Exploring a minibinder's interface with a Pseudomonas DUF3077 protein

The binder covers a mostly helical surface of its target, a DUF3077 domain-containing protein from Pseudomonas. Leucine, valine and alanine supply much of this surface, with polar and charged side chains set among them and the target's N-terminal tail at one edge.

Target sequence: MTTLHNCKTLGITSFARCGDGSHTLFLVNSNVPADAALEYAAMLQASVNQALLEAVEGDSVAALLWPALYLGEMAKAVIEDLAEGAKATG

Starting minibinder, 86 residues: SDATLEALKEIFKNNGGAQDVESQIEALRELGVSEDLGDRLSEALSRAMRLAAEADDEEDEEEYREAVREYARLSDAAMEELRRRQ

This is the structural model for those sequences.
């Protein structure tokens, strides 16, 4: 079983595909402690989830959903990179 | 509005596809999210994605809204569970 208090980001998960899809612009930074990375990812996911809740209630404009998609991509990349780091630590 | 709901449906259909979503949930489980919470999250997301593609009356659309609400609540709960383990 993997514990998070000893884990850090690996820095191998890239995101933000561009061009013809063969490139990504961003990479999760390596060696960020799991507690710090999780705190930030949780804030990103909370922002995504609030945008979803506002959208289903008809409280937002459609154009604001695109920023939420980008924040979700970032949160996903951090979570997946931490999972890879947890395997390496174990 | 209808335009906002249609945009949201497109995001659910295009947010990396079903395989991408499953990989995120599996990462959450590997990091220590409980099996019950992970299963509920996967089910809520699957419902939202299916209804985004297939909803065609007001009852279906209300079911879609509830699936999205449930996904959002479960996503927050999963992140909080991981933060508490720090």
């Amino acid at each position: 079983m993997t514990t998070l208090h000893n884990c850090k980001t690996l820095g191998i998960t890239s995101f933000a595909r561009c061009g013809d899809g063969s490139h990504t612009l961003f990479l999760v930074n390596s060696n960020v402690p799991a507690d710090a990375a999780l705190e930030y990812a949780a804030m990103l996911q909370a922002s995504v989830n609030q945008a979803l809740l506002e959208a289903v209630e008809g409280d937002s404009v459609a154009a604001l959903l695109w920023p939420a998609l980008y924040l979700g991509e970032m949160a996903k990349a951090v979570i997946e990179d931490l999972a890879e780091g947890a395997k390496a630590t174990g | 509005s209808d335009a906002t709901l249609e945009a949201l449906k497109e995001i659910f259909k295009n947010n990396g596809g079903a395989q991408d979503v499953e990989s995120q949930i599996e990462a959450l489980r590997e990091l220590g999210v409980s099996e019950d919470l992970g299963d509920r999250l996967s089910e809520a997301l699957s419902r939202a994605m299916r209804l985004a593609a297939e909803a065609d009356d007001e009852e279906d659309e209300e079911e879609y809204r509830e699936a999205v609400r449930e996904y959002a609540r479960l996503s927050d709960a999963a992140m909080e569970e991981l933060r508490r383990r720090q």

The binder's helix 1 lies against the target's Ala55, Ala62 and Leu65, and helix 2 against its Lys76, Ile79 and Glu80. Helix 4 follows the target from Leu38 to Glu57. All structures and effects on binding here are a model's presumably reasonable guesses, and none has been measured.

Each design edits the reference, meaning the most favorably predicted binder up to that point, and is compared with it. The starting sequence is the first reference.

What does V68M do in helix 4? Prediction: affinity is far lower. The binder's Val68 rests against the target's Leu52 and Val56, whereas with methionine the model cannot place the binder reliably. The longer side chain may be too much for this hydrophobic patch.

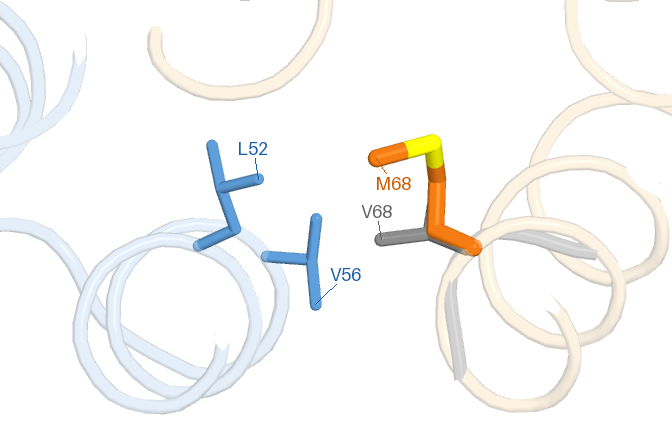
V68M beside the target's Leu52 and Val56, with the old side chain in gray, the new one in orange and target residues in blue. Each close-up shows one of several predicted models, with close polar atoms joined by dashes; a bond that most other predictions lack is treated as absent in the text.

How does the binder fare with N15W and L82F? Prediction: the pair severely impairs binding. The binder's Asn15, in a loop, touches the target's Leu69, and its Leu82, in helix 4, meets the target's Leu38. With both enlarged to aromatics, no dependable arrangement emerges. Crowding is plausible, but either edit could be responsible.

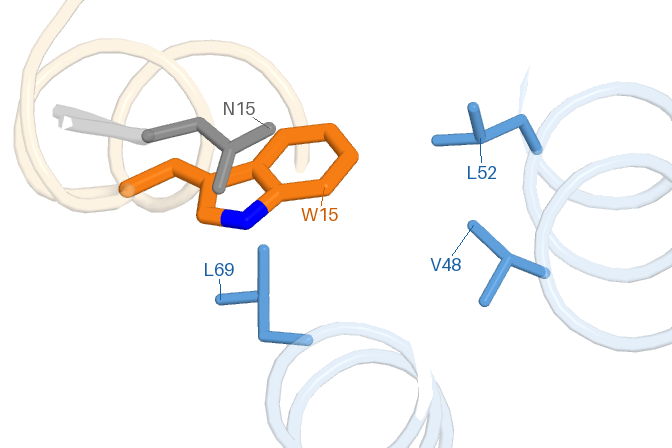
N15W with the target's Val48, Leu52 and Leu69.

What happens with E30I in helix 2 and R69L in helix 4? Prediction: affinity drops sharply. The binder's Ile30 keeps the glutamate's contact with the target's Lys87 and adds Ala83. Its Leu69 still touches the target's Leu53 but cannot form arginine's salt bridge to Glu57. The binder's Thr4 and Arg65 also lose hydrogen bonds to the target backbone. The added hydrophobic contact seems poor compensation, though the edits cannot be judged separately.

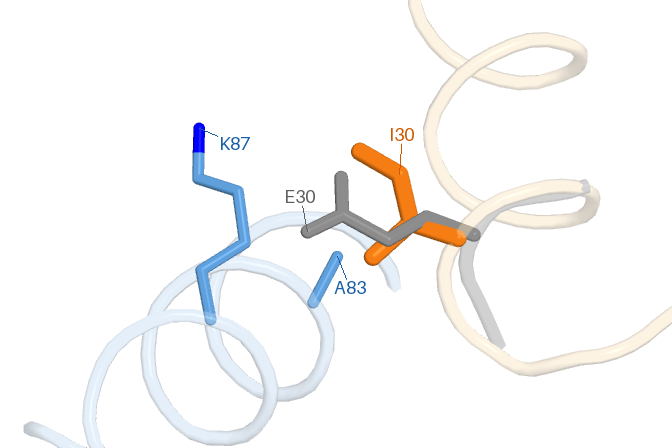
E30I with the target's Ala83 and Lys87.

How does Y71R affect helix 4? Prediction: it greatly weakens binding. The binder's Tyr71 lies against the target's Leu52, while arginine only grazes Gln45, Asn49 and Leu52. The binder's Arg83 also slips off the target's Ala42. A flexible, charged chain is probably a poor cover for an exposed leucine.

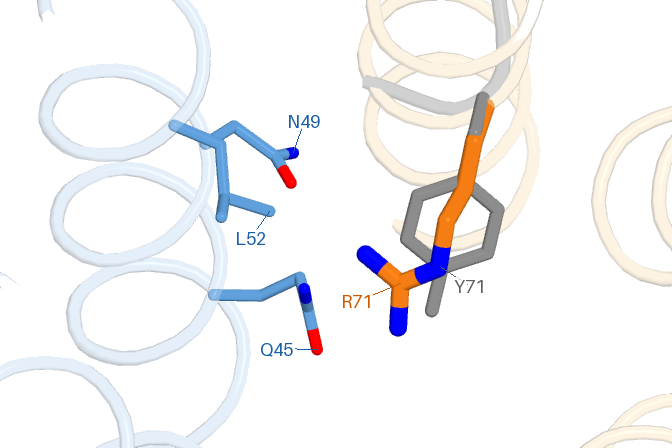
Y71R with the target's Gln45, Asn49 and Leu52.

What about L82F with Q86Y, at the binder's C-terminus? Prediction: affinity is much lower. In the reference, the binder's Leu82 meets the target's Leu38, and its Gln86 meets the target's Leu4, Asp35 and Leu38. The edited binder has no trustworthy placement. Both designs containing L82F share this problem, which casts suspicion on the phenylalanine without isolating it.

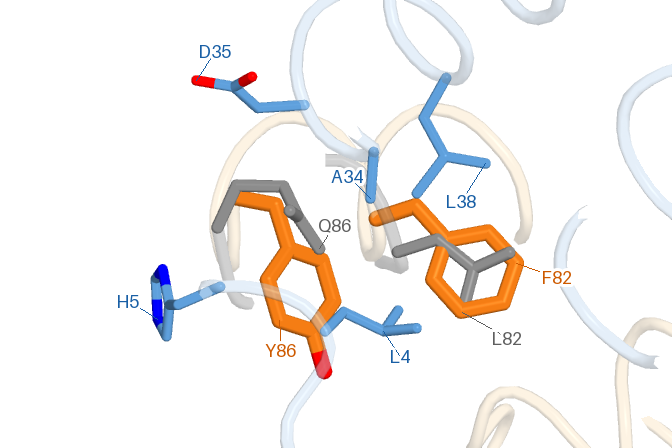
Q86Y and L82F with the target's Leu4, His5, Ala34, Asp35 and Leu38.

Where do L28R and V68I lead? Prediction: binding is heavily impaired. The binder's Leu28, in helix 2, contacts the target's Ile79, and its Val68 contacts the target's Leu52 and Val56. After the edits, the binder's position is uncertain. Charge beside the isoleucine could be costly, as could extra bulk at binder position 68, which would fit the V68M result.

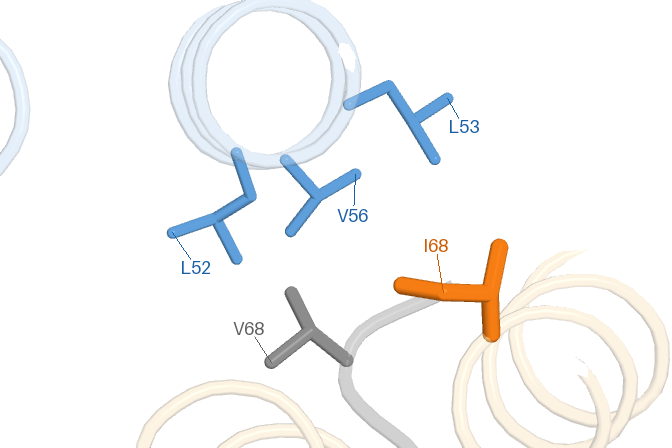
V68I laid onto the earlier design's pose, with the target's Leu52, Leu53 and Val56.

What follows from Q24T in helix 2 together with R69Y? Prediction: affinity falls a long way. The binder's Thr24 stays against the target's Lys76 and adds a hydrogen bond to Glu80. Its Tyr69 retains the target's Leu53 and hydrogen-bonds to Glu57 in place of the salt bridge. Elsewhere, the binder's Thr4 loses its bond to the target's Ser60 backbone. The missing charge pair may matter, but this design cannot apportion the loss.

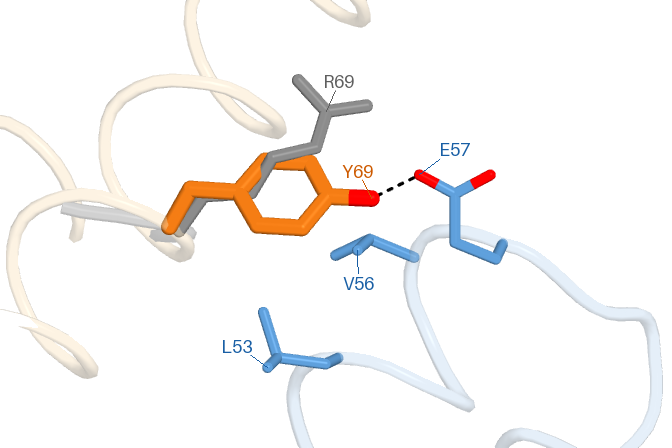
R69Y with the target's Leu53, Val56 and Glu57.

What is the effect of L8F in helix 1 combined with Y71G? Prediction: a large loss of affinity. The binder's Leu8 touches the target's Ala55 and Leu65, but Phe8 meets Leu52 instead. Glycine at binder position 71 gives up tyrosine's contact with that same leucine and may also destabilize helix 4. The binder's Thr4 and Ser23 lose their hydrogen bonds to the target's Ser60 and Glu80, respectively.

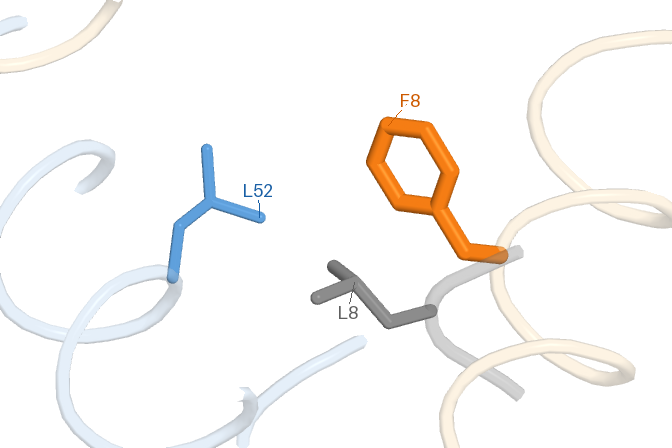
L8F with the target's Leu52, the old binder laid onto the new pose.

And Y71F, which removes only a hydroxyl group? Prediction: binding is strongly impaired. Unlike tyrosine, the binder's Phe71 makes no lasting contact with the target's Leu52, and the bond from binder Ser23 to target Glu80 disappears. The hydroxyl may help position the ring, but it has no evident hydrogen bond to the target, so the contacts leave the size of this effect unexplained.

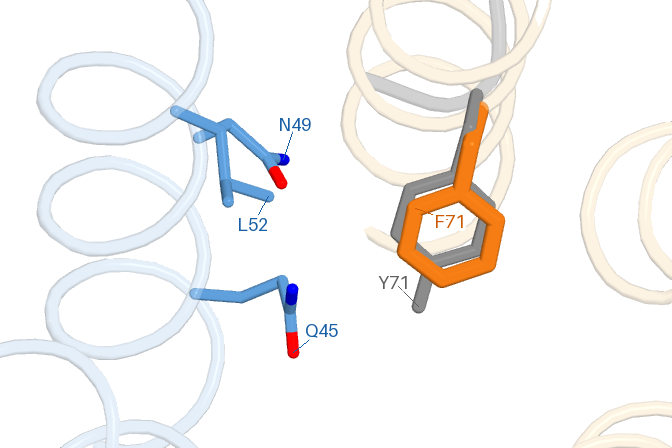
Y71F with the target's Gln45, Asn49 and Leu52.

What does R69K, an exchange of positive side chains, do? Prediction: affinity is lower. The binder's Lys69 keeps both the contact with the target's Leu53 and the salt bridge to Glu57, and adds Val56. These contacts do not account for the decline. Arginine's broad, flat guanidinium group may simply pair better with the glutamate.

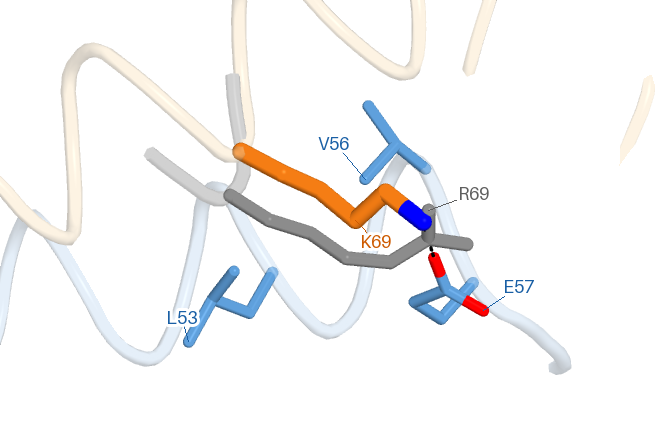
R69K with the target's Leu53, Val56 and Glu57.

How do A27L in helix 2 and D76N in helix 4 turn out? Prediction: together they improve binding. The binder's Ala27 touches the target's Ile79 and Glu80, while Leu27 lies along Lys76 and Glu80. The binder's Asn76 keeps aspartate's hydrogen bond to the target's Asn49. Binder Ser23 loses its bond to target Glu80, and binder Leu31 leaves target Leu82.

Leucine may cover the carbon-rich stems of the charged side chains, and asparagine may bond at a lower cost of shedding water. Neither can claim the gain alone. Both edits carry forward into the new reference.

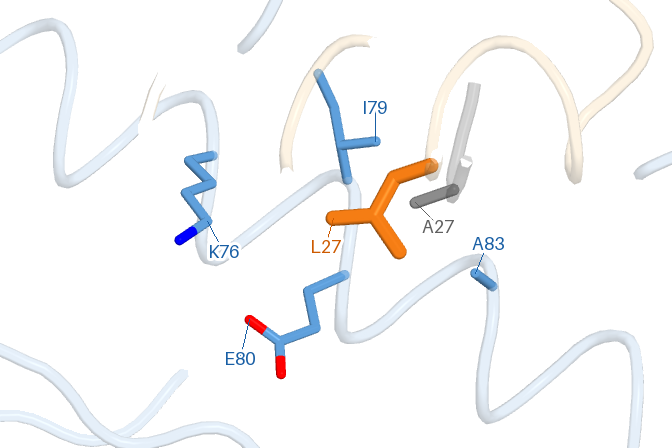
A27L with the target's Lys76, Ile79, Glu80 and Ala83.

What does A72Q do in the middle of helix 4? Prediction: affinity is far below the reference's. The binder's Ala72 sits against the target's Asn49 and Leu53, and with glutamine the model finds no convincing complex. The helices probably approach too closely here for a long side chain.

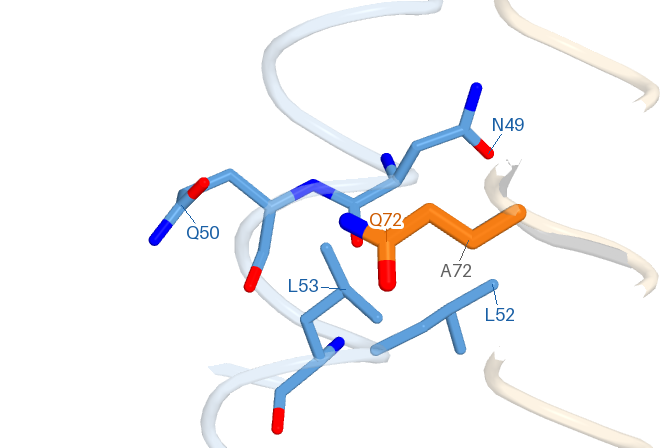
A72Q laid onto the earlier design's pose, with the target's Asn49, Gln50, Leu52 and Leu53.

What about S1R at the binder's N-terminus? Prediction: it impairs binding. The binder's Ser1 only brushes the target's Ala55 and Gly58, and arginine finds no consistent partner. Such a marginal change in contacts does little to explain the result.

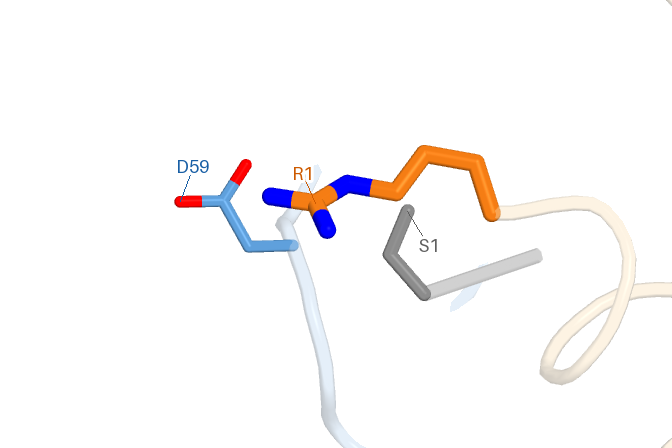
S1R with the target's Asp59, the old binder laid onto the new pose.

How does N15Y fare alongside R69K? Prediction: affinity decreases. The binder's Asn15 now only skims the target's Trp66, whereas Tyr15 hydrogen-bonds to Gln45 and contacts Val48 and Leu69. The binder's Lys69 again adds the target's Val56 while keeping Leu53 and Glu57. However, the binder's Thr4 loses its bonds to the backbone of the target's Ser60 and Ala62. Since R69K alone was predicted to impair binding, the tyrosine's own effect remains open.

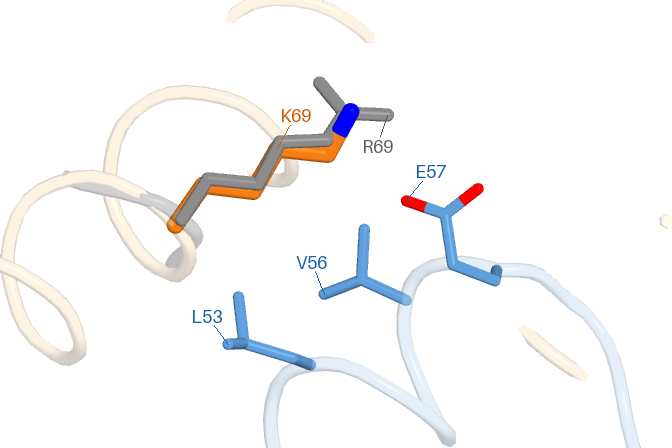
R69K with the target's Leu53, Val56 and Glu57.

What comes of L27F in helix 2? Prediction: affinity is essentially unchanged. The binder's Phe27 keeps the target's Glu80 but trades Lys76 for Ala83. The binder's Leu31 regains the target's Leu82, while its Asp20 goes from a salt bridge to simple contact with the target's Lys76. These shifts may cancel out, and the reference keeps leucine.

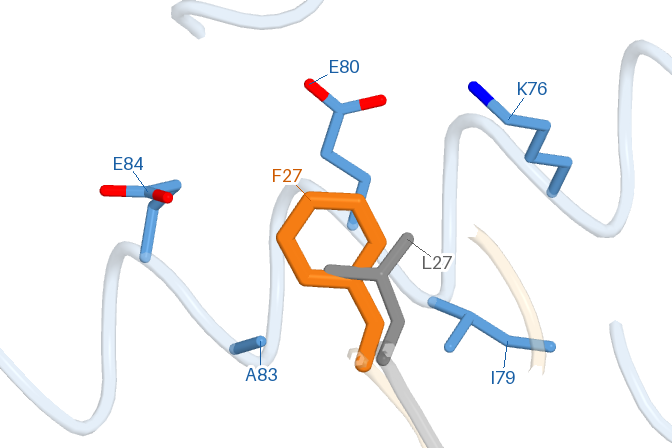
L27F with the target's Lys76, Ile79, Glu80, Ala83 and Glu84.

And L28Y, one position along? Prediction: affinity is higher. The binder's Tyr28 rests against the target's Ile79, just as leucine does, so the visible changes lie elsewhere. The binder's Leu8, Phe12 and Ala18 gain contacts with the target's Ala55, Leu52 and Glu73, respectively, while its Glu30 loses a backbone hydrogen bond to the target's Thr2. The ring may seat helix 1 and the following loop more snugly. This design becomes the reference, carrying A27L, L28Y and D76N.

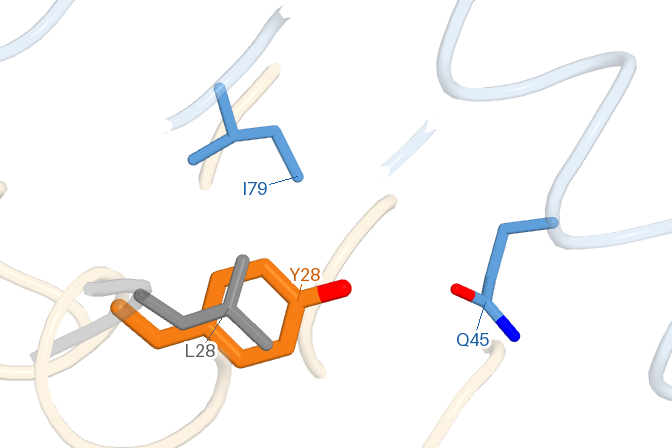
L28Y with the target's Gln45 and Ile79.

What do T4N and N14D do in helix 1? Prediction: they reduce affinity. Like threonine, the binder's Asn4 touches the target's Ala55 and Ala62 and bonds to the backbone of Ser60 and Ala62. Binder position 14 has no persistent target contact before or after. The losses are indirect: the binder's Phe12, Ala18 and Gln19 let go of the target's Leu52, Glu73 and Gln45, respectively. Which edit causes this is unclear.

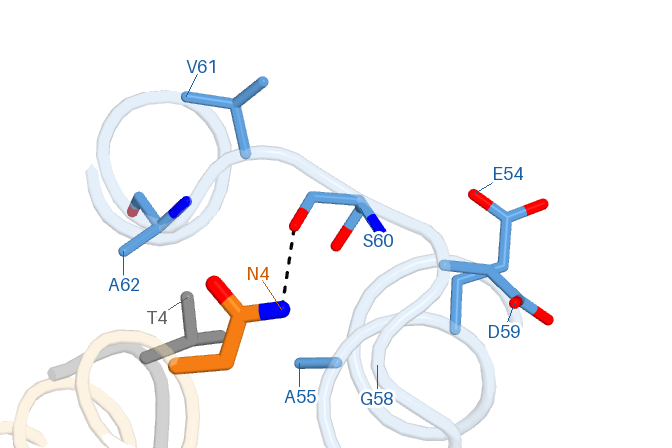
T4N with the target's Ala55, Ser60, Val61 and Ala62.

How does R65I affect helix 4? Prediction: binding suffers greatly. The binder's Arg65 both touches the target's Val56 and hydrogen-bonds to its backbone. Isoleucine keeps the touch, but its side chain cannot make the bond. The binder's Thr4 also loses the target's Ala62, and its Ile11 loses the target's Leu69, suggesting that the arginine helps anchor this end of the interface.

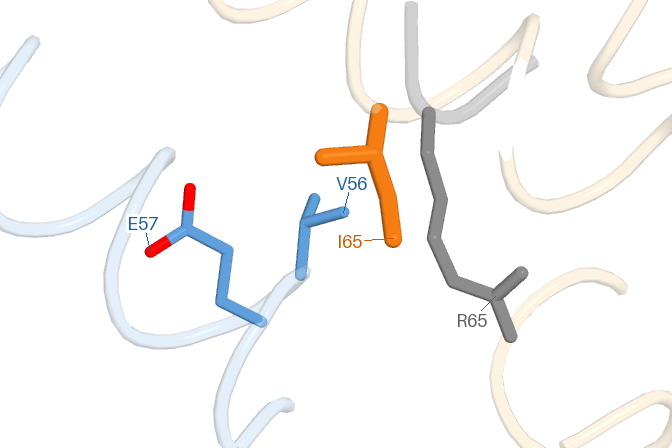
R65I with the target's Val56 and Glu57.

What happens when T4N is paired with the loop edit D20L? Prediction: affinity is lower than the reference's. The binder's Asn4 again preserves threonine's contacts. Its Leu20 lies against the target's Gly72, Glu73 and Lys76, giving up aspartate's salt bridge to that lysine. Helix 1 gains contacts with the target's Val56 and Trp66, but the binder's Leu8, Ala18 and Gln19 lose the target's Ala55, Glu73 and Gln45, respectively. Either the missing salt bridge or T4N could explain the decline.

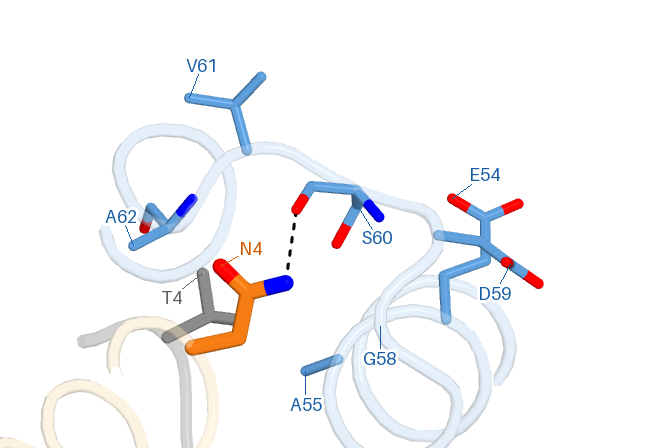
T4N with the target's Ala55, Ser60, Val61 and Ala62.

The best design overall combines A27L, L28Y and D76N. Its predicted affinity is higher than the starting binder's, and its interface is modelled with confidence.

Final sequence: SDATLEALKEIFKNNGGAQDVESQIELYRELGVSEDLGDRLSEALSRAMRLAAEADDEEDEEEYREAVREYARLSNAAMEELRRRQ

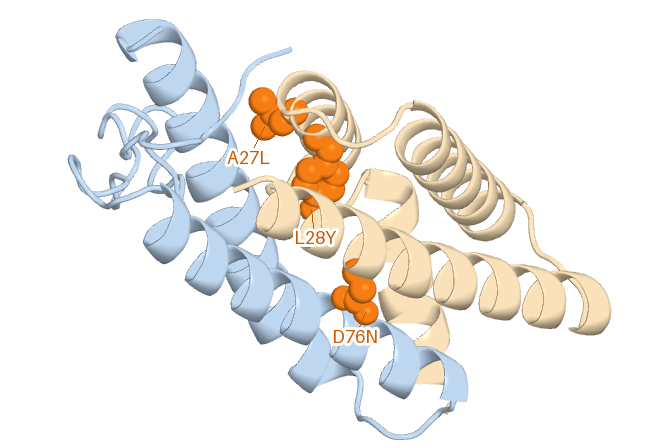
The whole final complex, with the target in pale blue, the binder in pale orange and side chains that differ from the start as orange spheres.

The predictions favor a binder whose helix 4 fits closely along the target's Asn49 to Glu57. That means compact side chains at binder positions 68 and 72, where valine and alanine serve, and tyrosine at 71 against the target's Leu52. They favor arginine at binder position 65 to bond with the target's Val56 backbone, and at 69 to pair with its Glu57.

Around the target's Ile79 and Glu80, the predictions welcome more bulk: tyrosine at binder position 28, and leucine or phenylalanine at 27. Leucine's gain appears together with neutral asparagine at binder position 76, facing the target's Asn49. On less direct evidence, they favor keeping the binder's Thr4 at the target's Ser60 and Ala62, its Asp20 at the target's Lys76, and its Leu8 and Leu82 in their hydrophobic contacts.

The predictions argue against lengthening the small helix 4 side chains, replacing Tyr71, or trading the binder's salt bridges and hydrogen bonds for hydrophobic contact alone. Even close substitutes such as Y71F and R69K lower predicted affinity, so the exact side chain appears to matter along this helix.